The target was the protein required for attachment to host cells, from Rhodanobacteraceae, possibly represented by a single domain: MSNTWILVADAARARLFELTRKGADPAEIACYSYPEGRSPGREQDHGRLPRVQESNSPSRHAIEPRTSLRDKHAHRFADTLSAVVQQGRQDGCYDKLILMGPPRFLGVLHDSLDEQTAARVVGEVRNDLLTLTPAQLRTHLPA

The starting design was a minibinder of 65 residues: MPEIRQLGDRSYVFFVNLRGRPFEVHALRSEEGVVLIRARMRGAEPEDVIRVVDKAERIVREYFR

Structure prediction before any mutation:
């Protein structure tokens, strides 16, 4: 019997699903919210695009504190989620792990996983799929 | 406002009712006041999951004002 866990996440929310039989809809078993990761006040203002793409000069970044704070929150949430899936692996709850979410957050999340848990990842979907139903999520699973 | 019970230094539990069903919600505060909300959702409809979490976030924000 093969169990798959599907973690759909961004820097502020996550939904955890369990799939016990291929072809069935995944069952949502938990969801998570990290309100500080949305920080709609200061660091999440998208009114004008900041100059965060200054790749040519790393020596001085007037916006470094905002980028660093957003990175801190993303790392905190990724560490929390990685602990959840690491515990599930240790408890024998799944054999396969699928990660879904925005590419940058998946990178942070993957860096937070230990090697044994990362080895269980059999697929990644680099899209924000937090609003999908289980039936819709099933269509994005690898074959 | 539901009754919020503090279970530990940073751990809280309360229920969110949706369509006559209570959903148990656990909220955890980080060391910097960040609240991590976990809801048990087995058997819930997908649309209800989002509503439960949204309700829980509002409750937590009000409680920690």
């Amino acid at each position: 019997m093969s169990n798959t866990w599907i973690l759909v996440a961004d820097a502020a929310r996550a939904r955890l699903f369990e799939l016990t039989r291929k072809g069935a809809d995944p069952a949502e078993i938990a969801c998570y919210s990290y309100p500080e990761g949305r920080s709609p006040g200061r660091e999440q203002d998208h009114g004008r695009l900041p100059r965060v793409q200054e790749s040519n000069s790393p020596s001085r970044h007037a916006i470094e504190p905002r980028t660093s704070l957003r990175d801190k929150h993303a790392h905190r949430f990724a560490d929390t989620l990685s602990a959840v899936v690491q515990q599930g692996r240790q408890d024998g709850c799944y054999d396969k792990l699928i990660l879904m979410g925005p590419p940058r957050f998946l990178g942070v999340l993957h860096d937070s996983l230990d090697e044994q848990t990362a080895a269980r990842v059999v697929g990644e979907v680099r899209n924000d799929l937090l609003t999908l139903t289980p039936a819709q999520l099933r269509t994005h699973l690898p074959a | 406002m539901p009754e919020i019970r503090q279970l530990g230094d940073r751990s809280y539990v309360f229920f969110v009712n949706l369509r006559g069903r209570p959903f148990e919600v656990h909220a955890l505060r980080s060391e910097e006041g960040v609240v991590l909300i976990r809801a048990r959702m087995r058997g819930a409809e997908p649309e209800d999951v989002i509503r439960v979490v949204d309700k829980a976030e509002r409750i937590v924000r009000e409680y920690f004002r």

The target's site centered on a strand running from Glu28 to Ser33, with Arg13 and Arg15 on another strand nearby. Beyond Ser33 lay Tyr34, Pro35, Glu36 and Arg38. A helix bearing His73, Arg76, Phe77 and Thr80 also contributed, as did the stretch from Leu130 to Pro134.

All structures and binding outcomes described here were computed, and none came from measurement. Each trial was compared with the working design, meaning the best variant up to that point. At first this was the starting design, which could not be placed on the target with confidence.

## Trial 1: p.Arg42Ala

The replacement p.Arg42Ala trimmed a long, positive side chain in a binder loop to a methyl group. Without a reliable starting complex, the arginine had no identifiable partners. The ranking stayed about the same, and the starting design was kept. The variant's placement was also uncertain, so little could be inferred about this position.

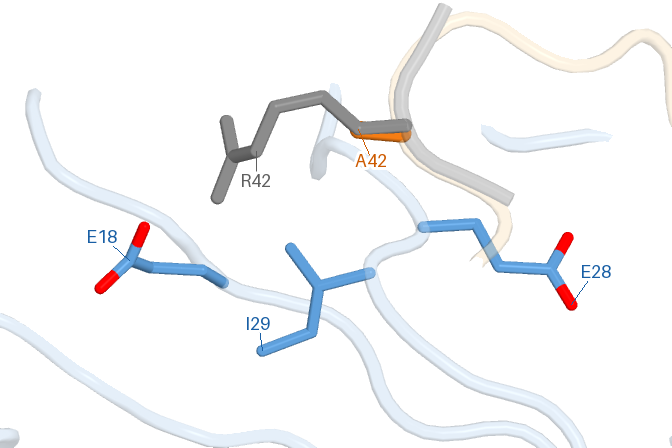
Close-up of p.Arg42Ala with target Glu18, Glu28 and Ile29, showing the old side chain in gray, the new one in orange and target residues in blue. These views use one predicted model apiece and draw its polar contacts as dashes; only those that persist from model to model count as bonds in the text.

## Trial 2: p.Glu57Gln

In the binder's helix, p.Glu57Gln exchanged a glutamate of unknown contacts for a neutral amide of similar size. The variant ranked worse and was set aside. It too lacked a dependable binding model, although the result suggested that the negative charge was useful.

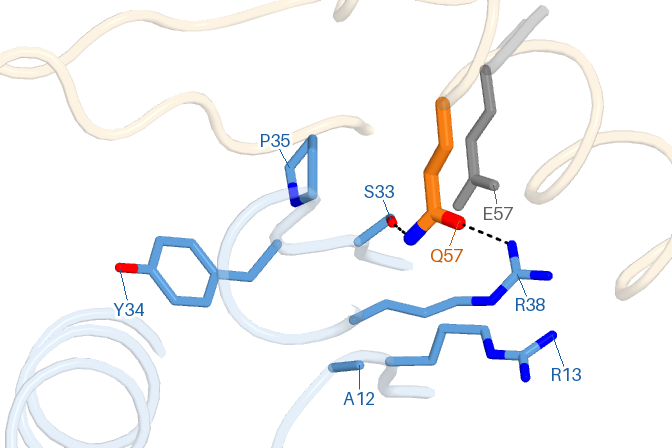
The binder's p.Glu57Gln is shown with target Arg13, Ser33, Pro35 and Arg38.

## Trial 3: p.Val35Arg

On the binder's fourth strand, p.Val35Arg put a long, charged side chain in place of a small hydrophobic one whose partners could not be assigned. Predicted affinity was essentially unchanged, so valine stayed. The complex remained too uncertain to explain why.

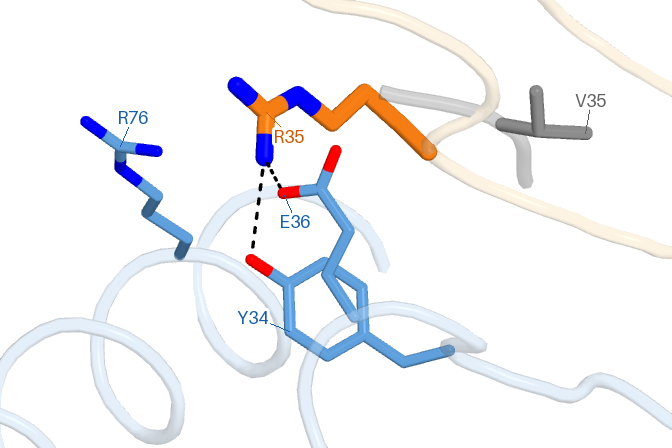
The p.Val35Arg replacement appears with target Tyr34, Glu36 and Arg76, with the old binder superimposed on the new pose.

## Trial 4: p.Val34Glu and p.Glu47Asn

This trial added a negative charge to the fourth strand with p.Val34Glu and removed one from the following loop with p.Glu47Asn. Neither original residue had reliably modelled contacts. The pair was computed to be favorable, and both entered the working design.

The binder now adopted a confident position. Its Glu34 formed a hydrogen bond to target Tyr34 and a salt bridge with target Arg76, and lay against both residues and target Glu36. Binder Asn47 made no consistent contact. Charge pairing at Glu34 was a plausible source of the gain, but the two replacements were not tested separately.

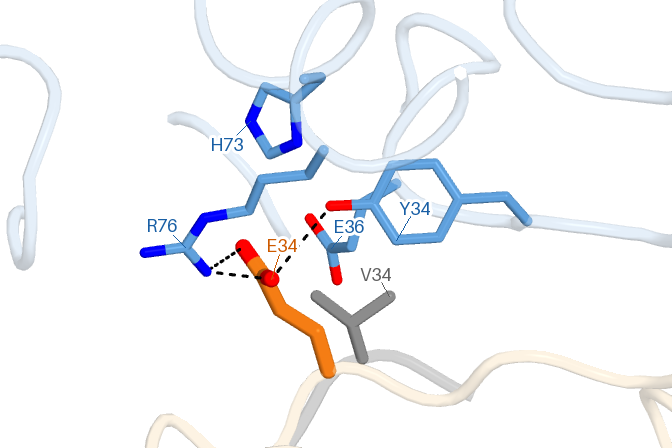
The binder's p.Val34Glu is shown among target Tyr34, Glu36, His73 and Arg76.

## Trial 5: p.His26Arg and p.Ile37Leu

The replacements p.His26Arg and p.Ile37Leu altered the binder's third and fourth strands. His26 had no persistent target contact, whereas Ile37 shared a backbone hydrogen bond with target Ser33. The variant scored about level with the working design and was not adopted.

Arg26 likewise found no regular partner. Leu37 kept the backbone bond and packed against Ser33, and binder Arg38 gained a hydrogen bond to target Tyr32. These additions brought no evident net benefit.

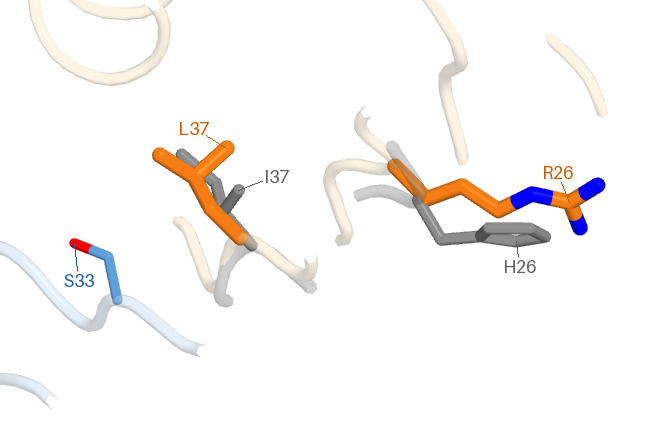
The p.Ile37Leu and p.His26Arg replacements are drawn with target Ser33.

## Trial 6: p.Ile37Ser and p.Ala44Arg

Here p.Ile37Ser put a small polar residue at the position paired with target Ser33, while p.Ala44Arg enlarged a loop residue that only grazed target Glu28. Predicted affinity fell sharply, and both were discarded. The binder could no longer be placed reliably. Loss of a strand-favoring hydrophobic side chain, crowding in the loop, or both might have been responsible.

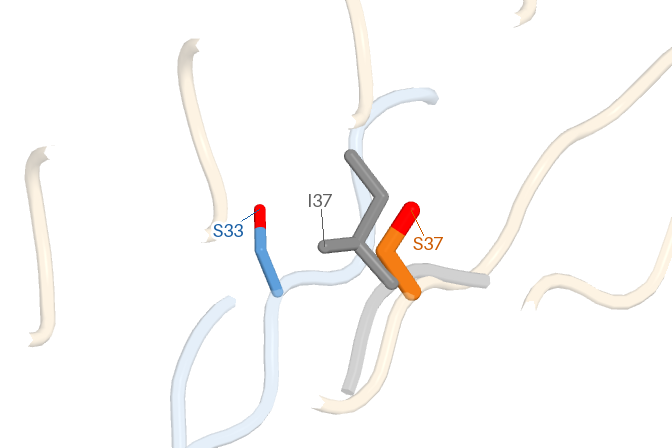
The binder's p.Ile37Ser is shown beside target Ser33.

## Trial 7: p.Gly43Arg

The loop replacement p.Gly43Arg added a positive side chain where glycine had lightly brushed target Glu28. The calculation showed no clear preference, and glycine was retained. Arg43 made no lasting contact, so the nearby acid did not yield a salt bridge. Binder Glu34 gained a hydrogen bond to target His73, perhaps offset by lost packing of binder Met41 against target Ala30 and Cys31, and of binder Val49 against target Arg15.

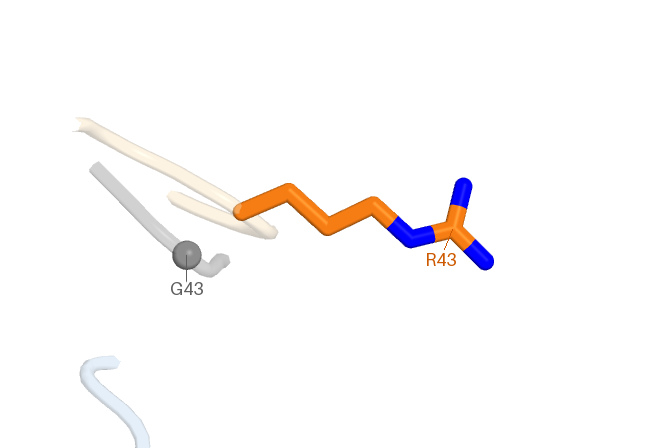
The binder's p.Gly43Arg is shown with no target residue near enough to draw.

## Trial 8: p.Glu34Pro

With p.Glu34Pro, the binder gave up the glutamate that engaged target Tyr34, Glu36 and Arg76. The change was disfavored by the calculation and dropped. Proline made only marginal contact with Tyr34. Losing the hydrogen bond and salt bridge probably mattered, although proline's constrained backbone may also have disturbed the strand.

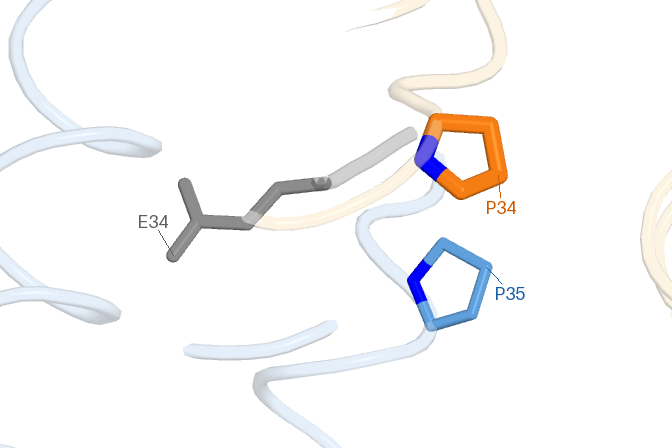
The p.Glu34Pro replacement appears near target Pro35, with the old binder overlaid on the new pose.

## Trial 9: p.Ile50Gln and p.Val53Gly

Two hydrophobic residues of the binder's helix changed through p.Ile50Gln and p.Val53Gly. Ile50 had just reached target Arg13, and Val53 had rested against target Cys31. The variant scored below the working design and was rejected. No trustworthy arrangement of the complex emerged. Glycine removes side-chain packing and tends to destabilize helices, but its effect could not be separated from that of the glutamine.

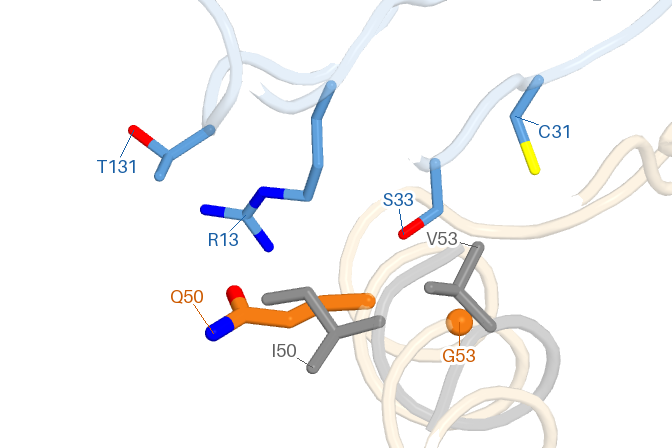
The p.Val53Gly and p.Ile50Gln replacements are shown with target Arg13, Cys31, Ser33 and Thr131.

## Trial 10: p.Glu57Trp

The replacement p.Glu57Trp introduced a large aromatic group into the helix. Glu57 had formed a hydrogen bond to target Ser33, packed against target Pro35 and made a salt bridge with target Arg38. Tryptophan ranked far worse and was not kept. The binder's placement became uncertain. As with glutamine, loss of the charge was a likely cause, here perhaps compounded by bulk.

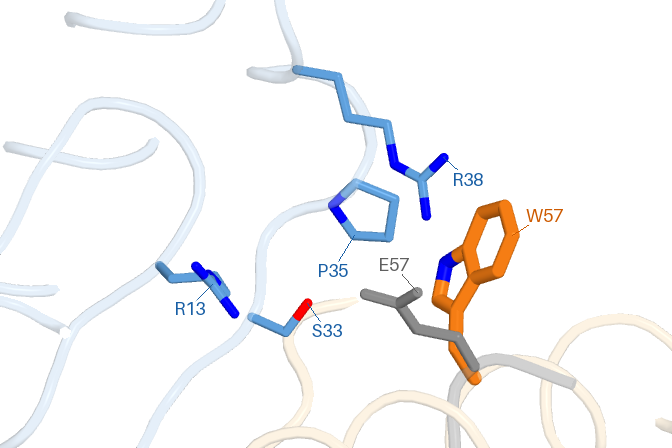
The binder's p.Glu57Trp is drawn among target Arg13, Ser33, Pro35 and Arg38.

## Trial 11: p.Ile37Leu

This time p.Ile37Leu was tested alone, at the residue whose backbone bonded to target Ser33. Predicted affinity held roughly steady, and isoleucine remained. Leucine again preserved the bond and packed against Ser33, while binder Pro46 gained contact with target Pro134. Either aliphatic isomer seemed able to support this backbone pairing.

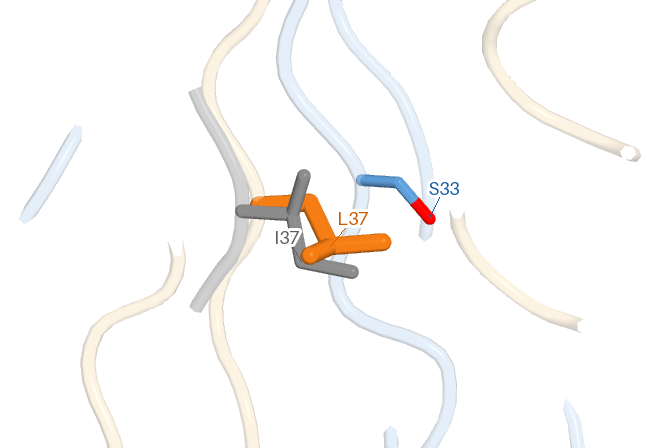
The single replacement p.Ile37Leu is shown beside target Ser33.

## Trial 12: p.Arg38Met

On the fourth strand, p.Arg38Met removed the charge from a binder residue lying against target Tyr32. The two designs ranked about equally, leaving the working design unchanged. Methionine packed against the same tyrosine, which suggested that a long, flexible side chain sufficed here without a positive charge.

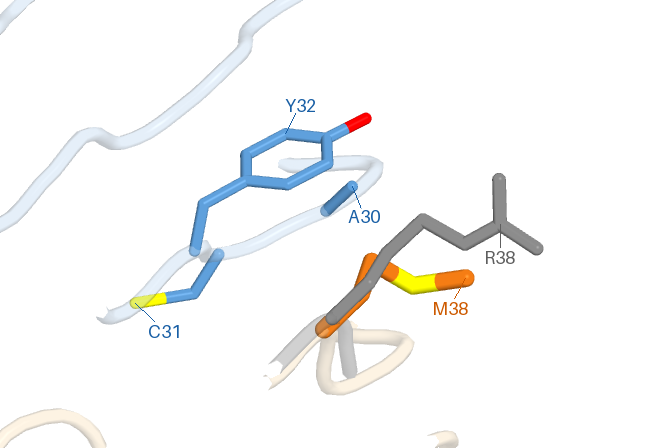
The binder's p.Arg38Met appears with target Ala30, Cys31 and Tyr32.

## Trial 13: p.Ala44Leu

The replacement p.Ala44Leu enlarged the loop alanine at the edge of contact with target Glu28. It was computed to be strongly unfavorable, so alanine stayed. The variant had no dependable bound model, and the slight original contact did not explain so large an effect. The loop may have had room only for a small residue, consistent with the earlier variant containing Arg44.

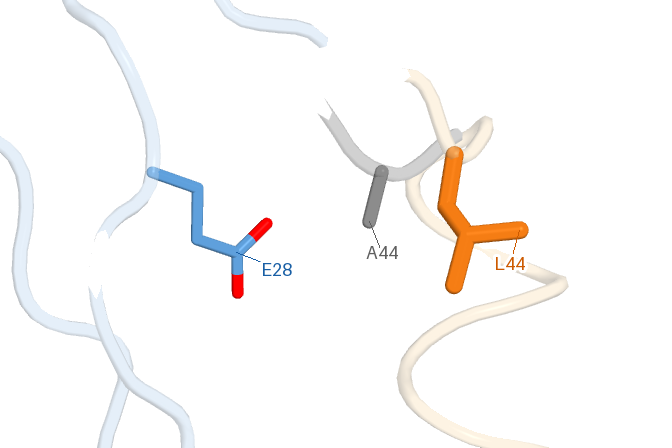
The binder's p.Ala44Leu is shown near target Glu28.

## Trial 14: p.Ile37Thr and p.Arg38Ile

Adjacent strand residues changed in p.Ile37Thr and p.Arg38Ile. Binder Ile37 had paired with the backbone of target Ser33, and binder Arg38 had leaned on target Tyr32. Predicted affinity fell, and neither was carried forward. The binding geometry was left in doubt. Both new residues generally suit strands, so greater polarity at 37 or shorter reach at 38 seemed likelier causes than backbone preference.

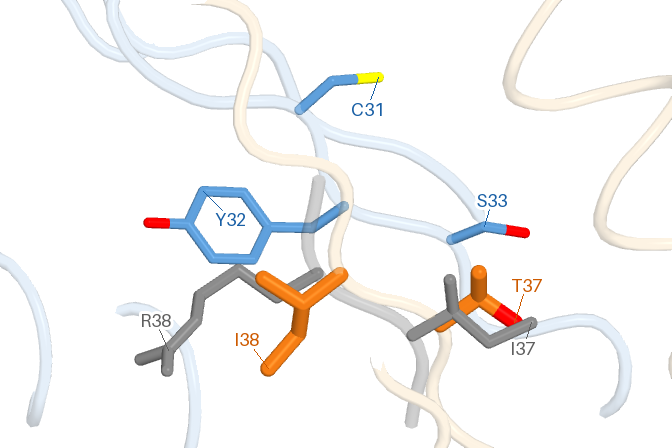
The p.Ile37Thr and p.Arg38Ile replacements are drawn with target Cys31, Tyr32 and Ser33.

## Trial 15: p.Met41Gln and p.Glu57Asp

This trial combined p.Met41Gln in the loop with p.Glu57Asp in the helix. Met41 had covered target Glu28, Ala30 and Cys31 and shared a backbone hydrogen bond with target Ile29. Glu57 had engaged target Ser33, Pro35 and Arg38. The calculation disfavored the pair, and it was set aside.

Gln41 merely skimmed Glu28, and Asp57 kept only the Pro35 contact. Binder Leu36, Arg40 and Ile50 gained packing against target Tyr32, Ala30 and Arg13, respectively, while binder Val49 lost its packing against target Arg15. Aspartate may have been too short and glutamine too polar, though neither effect was isolated.

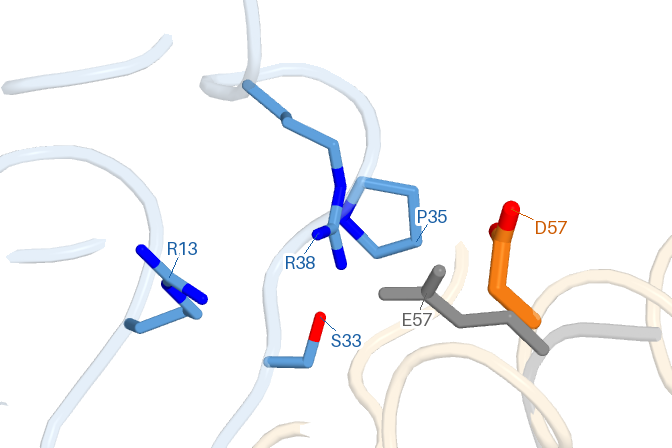
The binder's p.Glu57Asp is shown with target Arg13, Ser33, Pro35 and Arg38.

## Trial 16: p.Arg38Pro and p.Met41Arg

The replacements p.Arg38Pro and p.Met41Arg changed the binder residues that met target Tyr32 and the target stretch from Glu28 to Cys31, respectively. The variant scored far below the working design and was discarded. It could not be positioned with confidence. Proline might have distorted the strand, and a charged arginine might have fitted poorly over target Ala30 and Cys31.

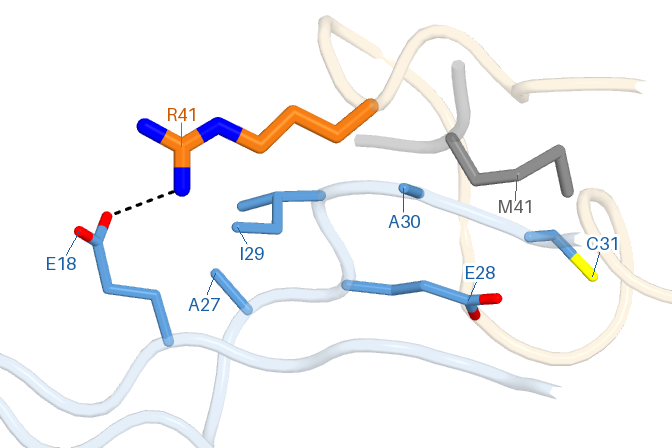
The binder's p.Met41Arg appears with target Glu18 and the stretch from Ala27 to Cys31.

## Trial 17: p.Val49Ser

Early in the binder's helix, p.Val49Ser substituted a small hydroxyl-bearing residue for a valine that lay against target Arg15 and Cys31. Predicted affinity rose greatly, and serine joined the working design.

Ser49 retained the Cys31 contact and formed hydrogen bonds to target Arg15 and Glu28. A hydroxyl can both accept and donate hydrogen bonds, which probably suited these charged neighbors better than valine's methyl groups did. Elsewhere, binder Glu34 gained a hydrogen bond to target His73 but lost packing against target Arg76, and binder Glu57 lost its bond to target Ser33. Binder Met41 and Ile50 gained packing against target Ile29 and Arg13, respectively.

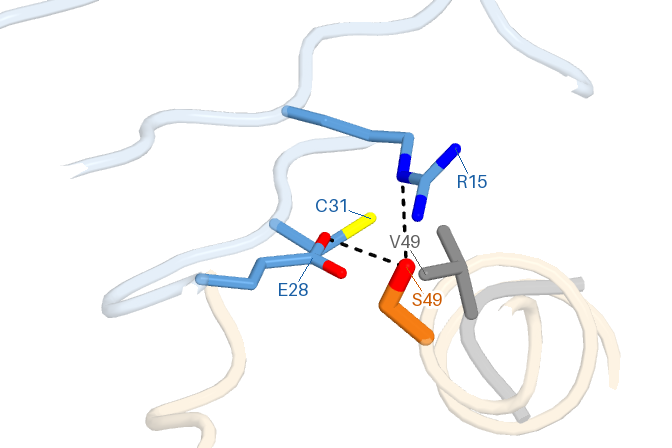
The binder's p.Val49Ser is shown with target Arg15, Glu28 and Cys31.

## Trial 18: p.Arg40Asp

The replacement p.Arg40Asp reversed the charge of a fourth-strand residue that had only glancing contact with target Ile29. The variant ranked better and became the working design.

Asp40 touched Ile29 just as lightly, so its own contacts did not explain the gain. Binder Ile37 now packed against target Ser33, while target Arg13 gained packing from binder Val53 and a salt bridge with binder Glu57. Binder Ile50 lost packing against target Arg13 and Arg15, as did Val53 against Ser33. A small shift of the interface or a better overall charge balance may have helped.

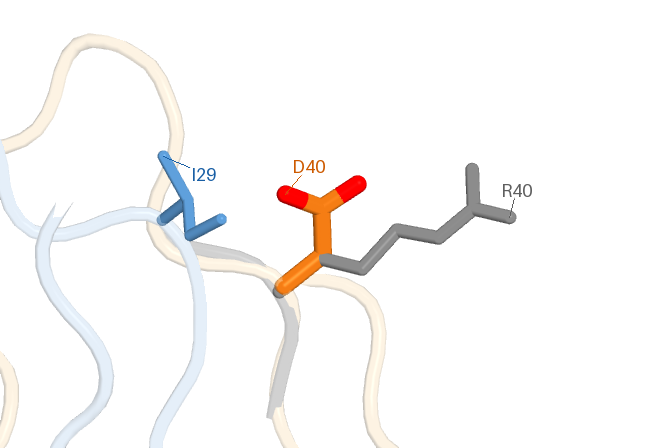
The binder's p.Arg40Asp is drawn near target Ile29.

## Trial 19: p.Ile37Trp

With p.Ile37Trp, an aromatic residue replaced the isoleucine that packed against target Ser33 and bonded to its backbone. The change was strongly disfavored by the calculation and was not adopted. Tryptophan nevertheless kept both interactions, and binder Leu36 gained contact with target Tyr34. The contacts therefore left the result unexplained, although strain from the larger side chain was possible.

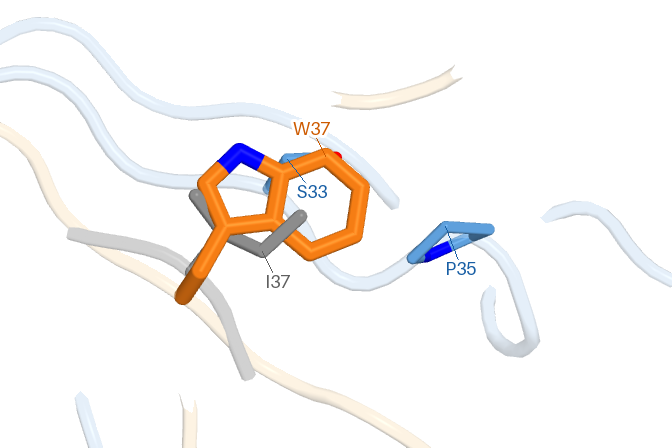
The binder's p.Ile37Trp is shown with target Ser33 and Pro35.

## The final design

The best design carried p.Val34Glu, p.Arg40Asp, p.Glu47Asn and p.Val49Ser. It ranked far better than the start and had a confidently predicted interface.

Its sequence was: MPEIRQLGDRSYVFFVNLRGRPFEVHALRSEEGEVLIRADMRGAEPNDSIRVVDKAERIVREYFR

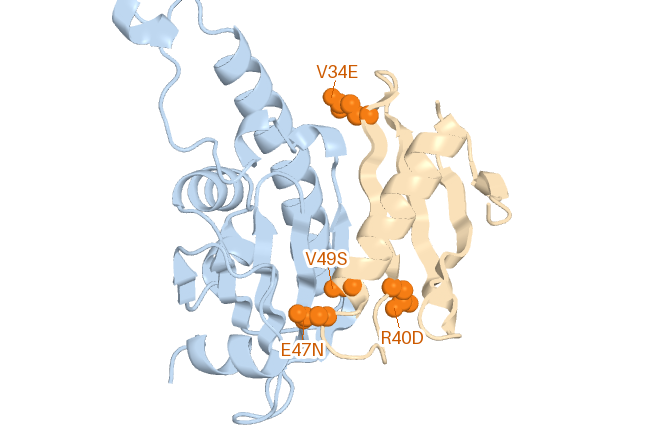
The whole final complex is shown with the target in pale blue, the binder in pale orange and side chains that differ from the start as orange spheres.

## What the predictions favored

The predictions favored a binder that paired with the target's strand, through backbone hydrogen bonds from binder Ile37, Ala39 and Met41 to target Ser33, Cys31 and Ile29, respectively. Packing surrounded this pairing: binder Leu36 met target Phe77 and Thr80, Met41 covered target Glu28 through Cys31, and binder Val53 met target Arg13 and Cys31. Isoleucine or leucine suited binder position 37, and either arginine or methionine at 38 could lie against target Tyr32.

Polar residues complemented the target's charges. Binder Glu34 engaged target Tyr34, His73 and Arg76, despite the like charge of nearby target Glu36. Binder Ser49 bridged target Arg15 and Glu28, and in the final model binder Asn47 bonded to Arg15 and the backbone of target Thr131. Binder Asp54 and Glu57 both paired with target Arg13, and Glu57 also reached target Ser33 and Arg38. Aspartate was preferred to arginine at binder position 40.

The calculations argued against proline at binder position 34, tryptophan at 37, added bulk at 44 and loss of the negative charge at 57. Less certainly, because the replacements came in pairs, they also disfavored polar residues at 37, 41 and 50, proline or isoleucine at 38, aspartate at 57 and glycine at 53.